# A minibinder against biotin-[acetyl-CoA-carboxylase] ligase

The starting design is a 64-residue minibinder that lays its first strand along a strand of the target, biotin-[acetyl-CoA-carboxylase] ligase from Ichthyobacterium seriolicida, and rests its second helix on the adjoining sheet.

Target sequence: MVRDEYLQEWSVVRADYQSQGKGQMSNKWLSDPYKNLLCSILLKPNFLNIGSQFMLNMVVSLGIFKSLSQYVDNVKIKWPNDIYVNSKKIGGILIENTCVSKKITSSIVGIGINVNQEKFDNSLRATSIKKETNTNLDLEFFLEDILSHIRAYYNRLCKSDTLNIYQEYEDSLFQIGENKLYKTPDGDVFSGCIKGIDTSGRLKINTDAGSTLTFSNKEVIFIL

Starting design: MRFELFTPRRSGEIVRVSVDSTRPETEEEKREAIERFAEAFAAEGYRPDAEIRRFLESFFDRLR

Co-folded model of the target and the binder:
Amino acid sequence: MVRDEYLQEWSVVRADYQSQGKGQMSNKWLSDPYKNLLCSILLKPNFLNIGSQFMLNMVVSLGIFKSLSQYVDNVKIKWPNDIYVNSKKIGGILIENTCVSKKITSSIVGIGINVNQEKFDNSLRATSIKKETNTNLDLEFFLEDILSHIRAYYNRLCKSDTLNIYQEYEDSLFQIGENKLYKTPDGDVFSGCIKGIDTSGRLKINTDAGSTLTFSNKEVIFIL
Amino acid sequence: MRFELFTPRRSGEIVRVSVDSTRPETEEEKREAIERFAEAFAAEGYRPDAEIRRFLESFFDRLR
């Protein structure tokens, strides 16, 4: 008869750094990849059709964008799943949807944000809150801050504030309105200007050749 | 390493469960970490269902 002990919407699982003590003083600088926020959030957005699934990407990205912008200047959303500071990645998202009859019944939102990490492989274009501000941030506090902002956008989406969310997302896009270089997976290089995203979440670029192209994920490469 | 899961009950109370484990590198290690969570949740009155396992599996897959 009692079936009410299931995971609820807004369940969170996270990795946490535990002090390694003496390892911090060894020649192996504690290459602790867990100075960063790594979590997953369970959402149950049954108000969304699968055709609108990129609205979740926008809500999550905007929540992270707003939270990070309280600490760091020049935060942008790099379509489709990355958060940048200037031309370096500070975090990313990955959303896994489960659908029944064109409705999204659950979403697992994976989030990774570089918070206290200072050293990155030279080949990576990566940064962190610590690198940008020279300040350590409590990961639990930051998680609560991010959840609060994501929840605010999610509630707006639930109340059908979609046009404003869409506009805020486009305004926050990395390289929006700037003429820049892009490349196809085939190696063709072109210049163009990001104009936004379409209703399914594809990236729109007006090329210098005069055409408007749309791209799904992995169909275009940013040349940074 | 420590992993923490927190979830609201229907009552609104927040349940927190923590597991100490190495980062899972194999499918067996992943299953063991998930089972430790399932046992800890059972102690809190949760049924160890497919949703708990799917949520944790997705998370641990991202760590590898």

Binder R2, E4 and F6 make backbone hydrogen bonds with target D16, R14 and V12. From the helix, binder F55 and F59 cover the sheet around target V13 and S40, while a binder loop carrying Y46 and R47 meets target E5 and Y6.

All structures and effects described here come from computation, with nothing measured in the laboratory. Each step applies mutations to the incumbent, the best binder so far, and they carry forward only if the prediction improves.

## Step 1: F6L+I52M

With F6L+I52M, the modelled interaction gets stronger, and this design becomes the incumbent. Binder L6 keeps the backbone bond to target V12 but gives up the ring's contacts with target V12, L143 and L147. Binder M52 touches target L7, as isoleucine does. Nearby, binder E4 settles against target R14 and D16, and binder L5 reaches target L7. The strand may be seating better, though neither mutation can be credited alone.

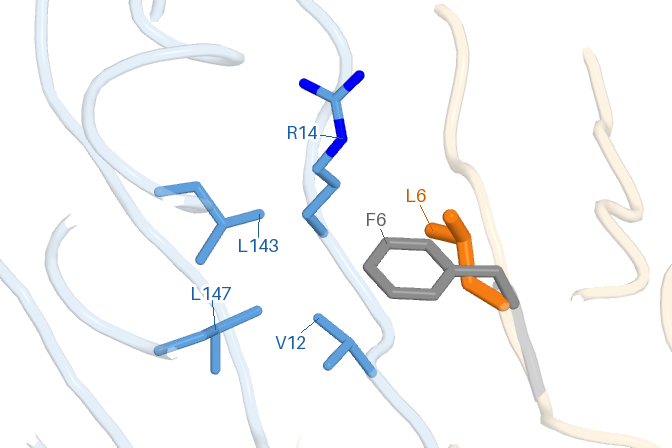
Binder F6L, with the old side chain in gray, the new one in orange, and target V12, R14, L143 and L147 in blue. In every panel, a dashed line is a polar contact in that particular model; only those that persist from model to model count as bonds in the text.

## Step 2: T22P+Y46F

T22P+Y46F is predicted to boost binding, and both mutations are kept. Binder position 22 has no lasting contact with the target in either form, and F46 lies against target E5 and Y6 just as tyrosine does, so the hydroxyl appears dispensable. Binder R10 gains a hydrogen bond to the backbone of target D4 and contact with target E5. Any benefit from the two mutations seems to be indirect.

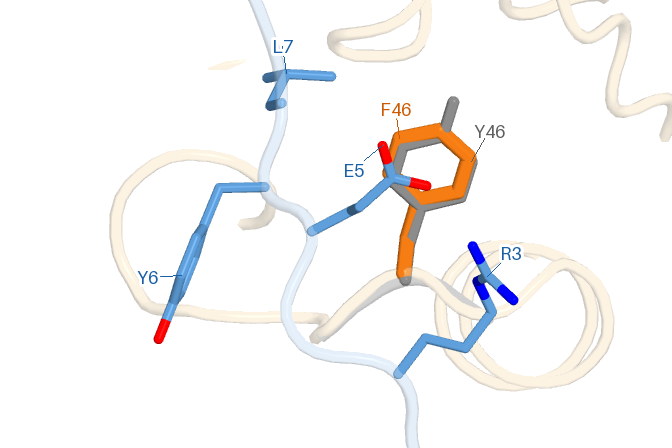
Binder Y46F beside target R3, E5, Y6 and L7.

## Step 3: E4M+D49W

Predicted affinity decreases with E4M+D49W. Binder M4 retains the backbone bond to target R14 and touches target D16, but a neutral side chain cannot keep the salt bridge to that arginine. Binder W49 loses the aspartate's contact with target Y6 and only grazes target E5. Either loss could account for the decline.

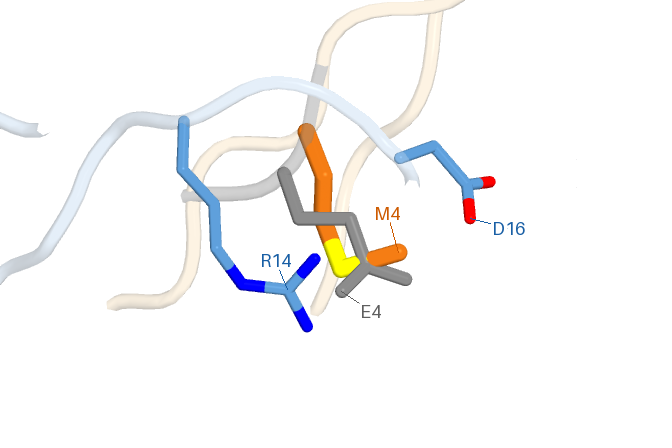
Binder E4M with target R14 and D16.

## Step 4: S58Y+F59H+R62Y

Predicted binding is weaker for S58Y+F59H+R62Y. Binder Y58 spreads across the sheet and bonds to the backbone of target L94 and G110. However, binder H59, while bonding to target S40, lets go of target R14 and A15, and binder Y62 replaces the arginine's bonds to target C39 and S40 with contact at target L94. The added tyrosine surface apparently cannot repay what the helix loses.

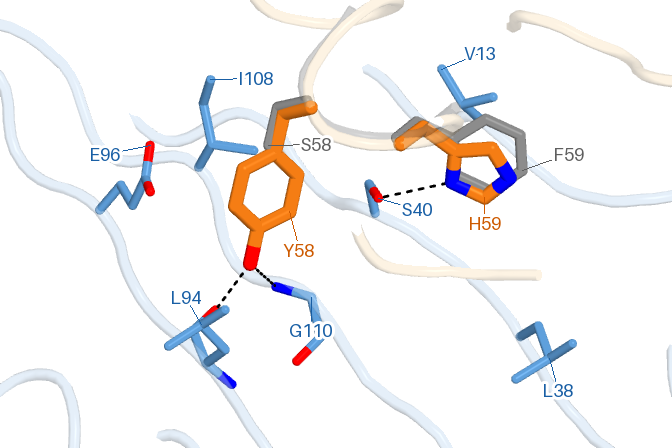
Binder F59H and S58Y among target V13, S40, L94, E96, I108 and G110.

## Step 5: F37Y+R47E

F37Y+R47E is predicted to diminish binding. Either ring at binder position 37 only brushes target V13. Binder E47 gains a salt bridge with target R3 but loses the hydrogen bond to target Y6, and the bridge from binder R9 to target E5 disappears. An added acid may be unwelcome beside target D4 and E5, even when it finds a partner.

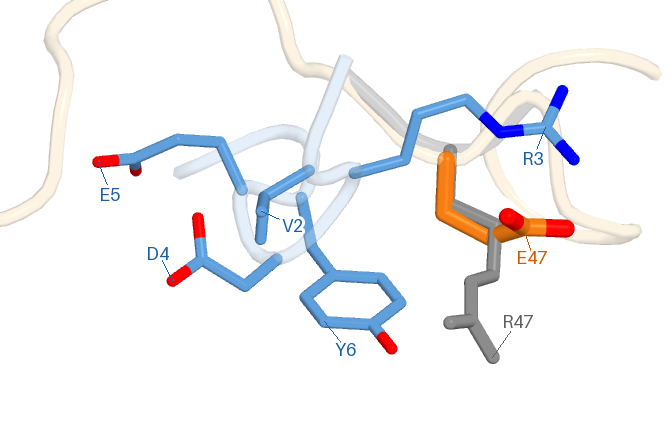
Binder R47E alongside target V2, R3, D4, E5 and Y6.

## Step 6: E4P+R9Q

With E4P+R9Q, the modelled interaction gets much weaker. Neither new residue holds on to the target, so the salt bridges to target R14 and E5 vanish. The backbone bonds to target R14 and D16 also go, and the binder shifts, pairing its V15 with target V12. Proline lacks an amide hydrogen and fits poorly within a paired strand, which makes it the likelier cause.

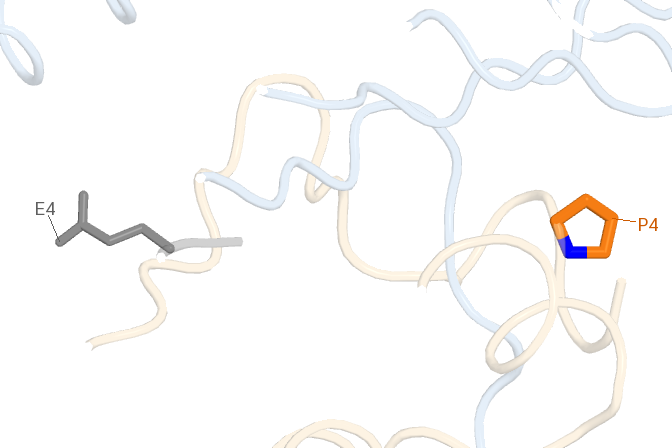
Binder E4P, with the old binder overlaid on the new pose and no target residue near enough to draw.

## Step 7: E4D+S58N

E4D+S58N leaves predicted affinity about the same, so the incumbent stays. Binder D4 preserves both the backbone bond and the salt bridge to target R14, although it sits near the like charge of target D16. Binder N58 reproduces serine's hydrogen bond to target E96 and contact with target I108. Both substitutes seem able to do the existing jobs.

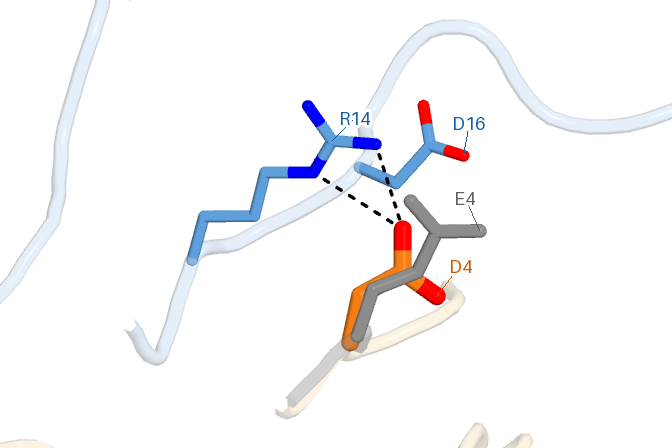
Binder E4D next to target R14 and D16.

## Step 8: F3V+R47Y

Predicted binding hardly changes with F3V+R47Y. Binder V3 no longer reaches target A15, suggesting that this contact contributes little. Binder Y47 loses the hydrogen bond to target Y6 but still leans on that residue and keeps the backbone bond to target E5. Arginine therefore looks optional here, and its removal alone probably does not explain step 5.

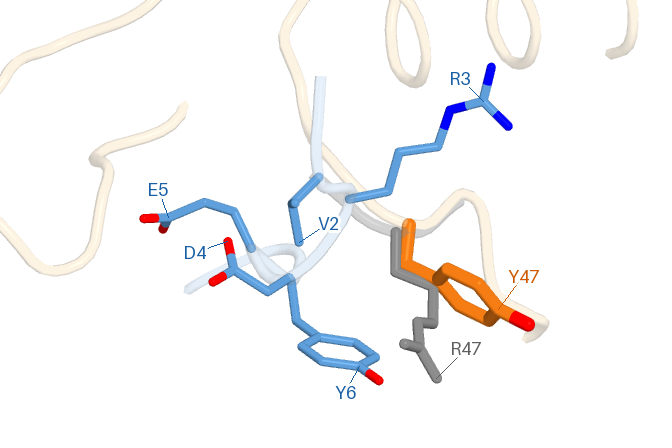
Binder R47Y beside the target segment from V2 to Y6.

## Step 9: E4D+F41L+R62M

The modelled interaction holds roughly steady under E4D+F41L+R62M. Binder D4 again pairs with target R14, and binder L41 maintains contact with target L7. Binder M62 gives up the arginine's hydrogen bonds but lies against target L38, C39 and G110, so nonpolar contact may be standing in for them.

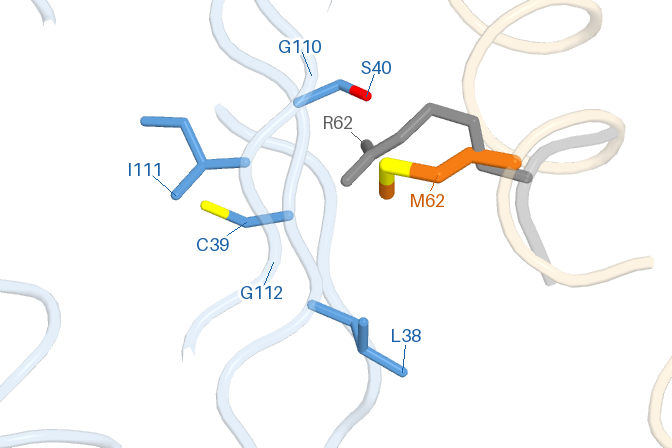
Binder R62M near target L38, C39, S40 and G110.

## Step 10: P8Y+A33I+L63V

Predicted affinity increases with P8Y+A33I+L63V, and all three mutations pass into the incumbent. Binder Y8 keeps the contact with target Q8 and extends to target W10. Binder position 33 stays out of steady contact, and V63 has less hold on target L38 than leucine does. Binder R10 also forms a salt bridge with target E5 as binder R9 loses its own. The new aromatic contact is a plausible source of the gain, but it is not tested alone.

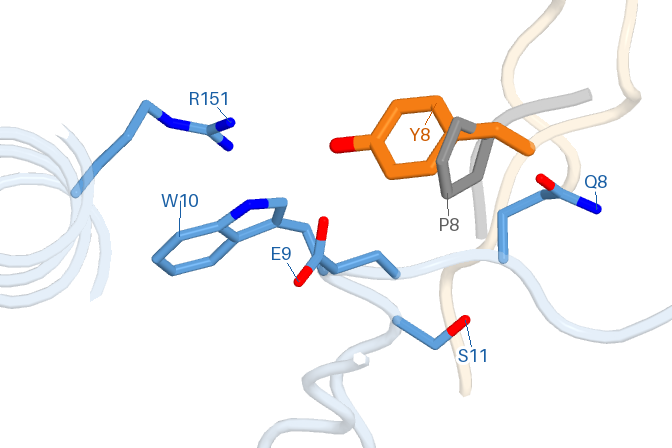
Binder P8Y with target Q8, E9, W10, S11 and R151.

## Step 11: E4D+R23V

E4D+R23V makes little difference to predicted binding. Binder V23 sheds only a glancing contact with target Y34. Binder D4 once more holds target R14 through both backbone and charge, which suggests that the length of the acid matters little.

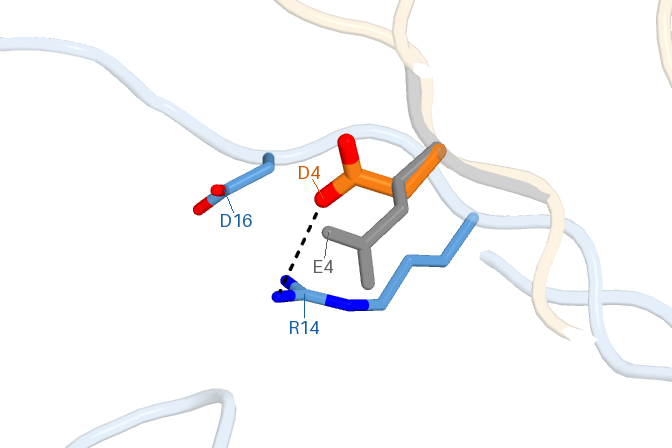
Binder E4D shown with target R14 and D16.

## Step 12: T7H+F55T

Predicted affinity decreases sharply with T7H+F55T. In the incumbent, binder F55 fills a largely hydrophobic patch that includes target L7, V13, L42 and I108, which the small, polar T55 only skims. Binder H7 bonds to target E5 but forfeits threonine's hydrogen bonds to target S11 and the Q8 backbone. Emptying the patch probably costs most, though the strand's losses may add to it.

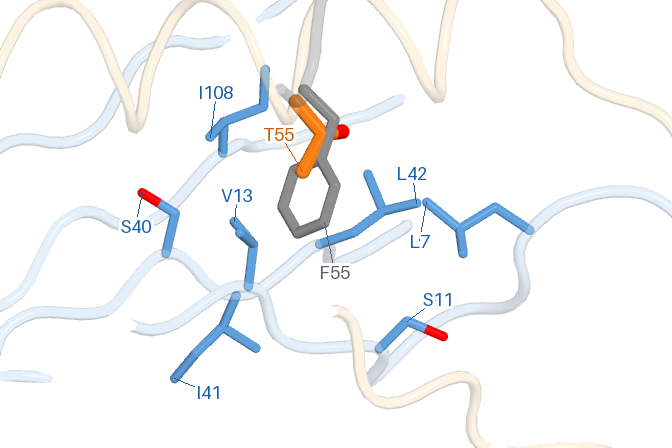
Binder F55T among target L7, V13, S40, L42 and I108.

## Step 13: R2K+Y8F+R16Q

With R2K+Y8F+R16Q, the modelled interaction is essentially unchanged. Binder K2 keeps the backbone bond to target D16, and binder Q16 drops only a marginal contact with target E140. Binder F8 meets target Q8 and W10 as tyrosine does, implying that this contact relies on the ring more than the hydroxyl.

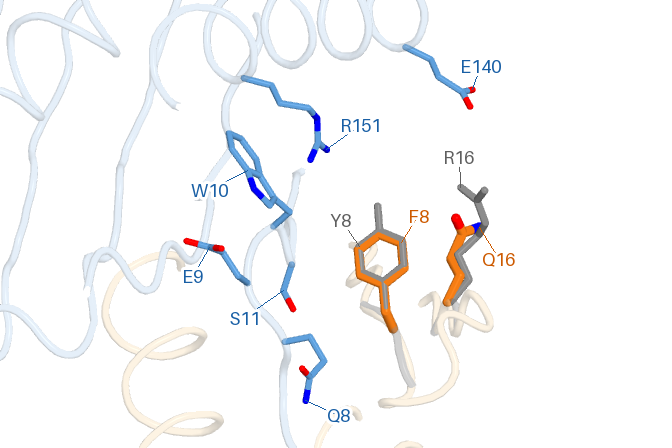
Binder Y8F and R16Q with target Q8, W10, E140 and R151.

## Step 14: M1L+F46M+F55I

For M1L+F46M+F55I, predicted binding is weaker. Binder I55 retains much of the hydrophobic patch but no longer reaches target L7, S11 or V12. Binder M46 loses target Y6, and binder L1 touches target Y34 in place of Y17. Read with step 12, this suggests that position 55 needs breadth as well as hydrophobicity, although the missing ring at position 46 may share the blame.

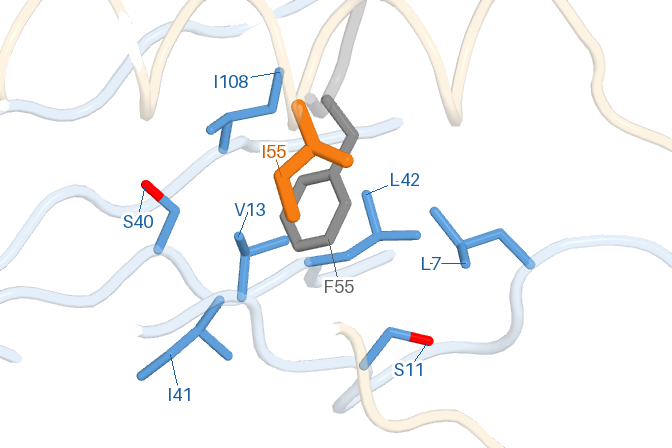
Binder F55I with target L7, S11, V13, L42 and I108.

## Step 15: L6F+S58D+F59L

The modelled interaction gets weaker with L6F+S58D+F59L. Restoring binder F6 recovers side-chain contact with target V12. Binder D58 bonds to target S40 instead of E96, perhaps because the two acids repel, while binder L59 falls short of target C39 and S40. Either helix mutation could be responsible, as could the partial reversal of step 1.

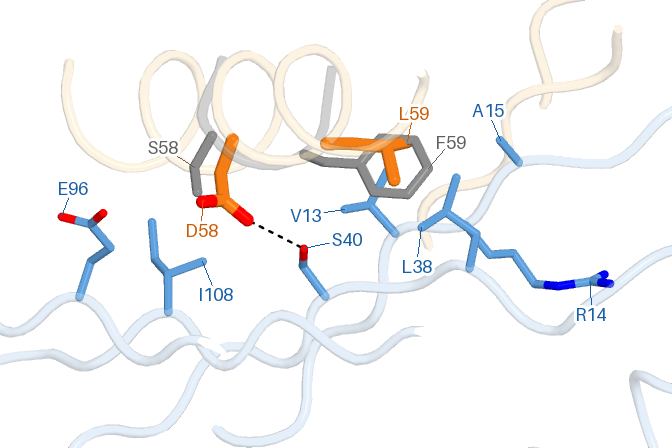
Binder F59L and S58D near target V13, L38, S40, E96 and I108.

## Step 16: L5V+F59Q

L5V+F59Q decreases predicted affinity. Binder V5 still touches target V13. Binder Q59 finds a hydrogen bond to the backbone of target L38 but withdraws from target A15, C39 and S40. The links from binder E4's side chain to target R14 and from binder S58 to target E96 also lose their salt bridge and hydrogen bond, respectively. As with histidine and leucine, reduced coverage of the sheet at position 59 is a reasonable explanation.

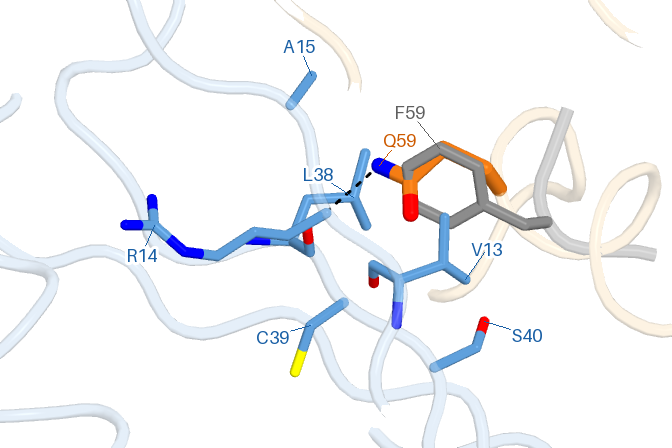
Binder F59Q among target V13, R14, A15, L38, C39 and S40.

## Step 17: L6H+A42G

Predicted binding stays about level with L6H+A42G. Binder H6 keeps the backbone bond to target V12 and rests against its side chain, while binder G42 exchanges packing against target R3 for a hydrogen bond from its own backbone. Phenylalanine, leucine and histidine all preserve strand pairing at position 6, which may be its main role.

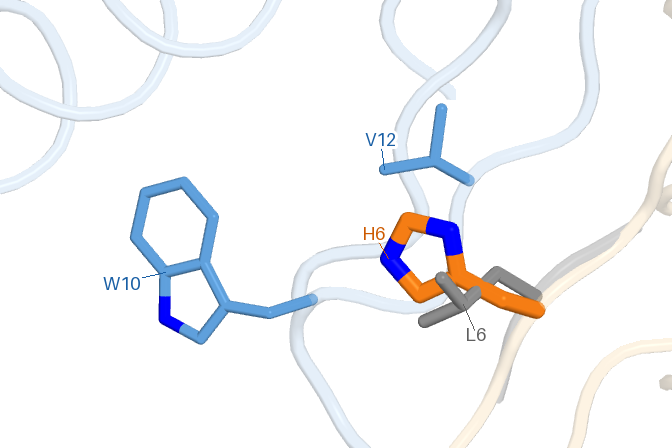
Binder L6H beside target W10 and V12.

## Step 18: G45A+R62K

G45A+R62K has no clear effect on predicted affinity, and the incumbent stands. Binder A45 preserves the backbone bonds to target D4 and E5 and adds contact with the target's M1. Binder K62 loses the hydrogen bonds to target C39, S40 and I111 but forms a salt bridge with target E96, apparently an even trade.

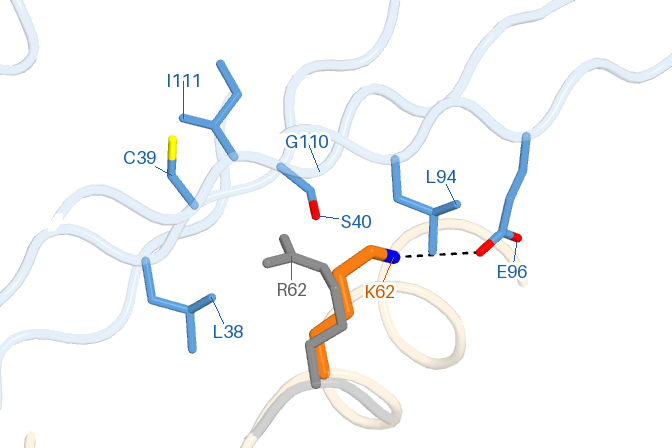
Binder R62K with target C39, S40, L94, E96, G110 and I111.

## The resulting design

The best design is the one from step 10, which carries F6L+P8Y+T22P+A33I+Y46F+I52M+L63V. Its predicted binding is much stronger than the starting design's, and its interface is modelled with confidence.

Final design: MRFELLTYRRSGEIVRVSVDSPRPETEEEKREIIERFAEAFAAEGFRPDAEMRRFLESFFDRVR

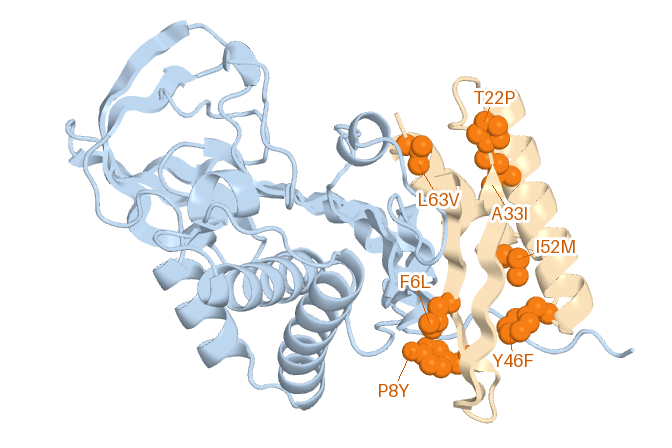
The whole final complex, with the target in pale blue, the binder in pale orange and the side chains that differ from the start as orange spheres.

## What the target wants from a binder

Because every step combines mutations, preferences at single positions are inferences. Most clearly, the predictions favor large hydrophobic rings at binder positions 55 and 59, covering the sheet around target V13 and S40. Every design that replaces either phenylalanine has weaker predicted binding, even when it gains hydrogen bonds. Beside them, binder position 58 suits a small, neutral polar residue that can bond to target E96, while position 62 accepts arginine, lysine or methionine.

The predictions also favor an unbroken first strand, with binder positions 2, 4 and 6 paired to target D16, R14 and V12. Position 4 takes either acid opposite target R14, binder T7 supplies hydrogen bonds to target Q8 and S11, and tyrosine or phenylalanine at position 8 reaches target W10. The best design holds the target's acidic D4 and E5 with binder R10 and the backbone of positions 45 and 47, while binder F46 lies against target E5 and Y6.

The choices to avoid, on these predictions, are proline or loss of the acid at binder position 4, and smaller or more polar side chains at 55 and 59. Acids at binder positions 47 and 58, where the target already carries negative charge, also look unfavorable, though the evidence is thinner.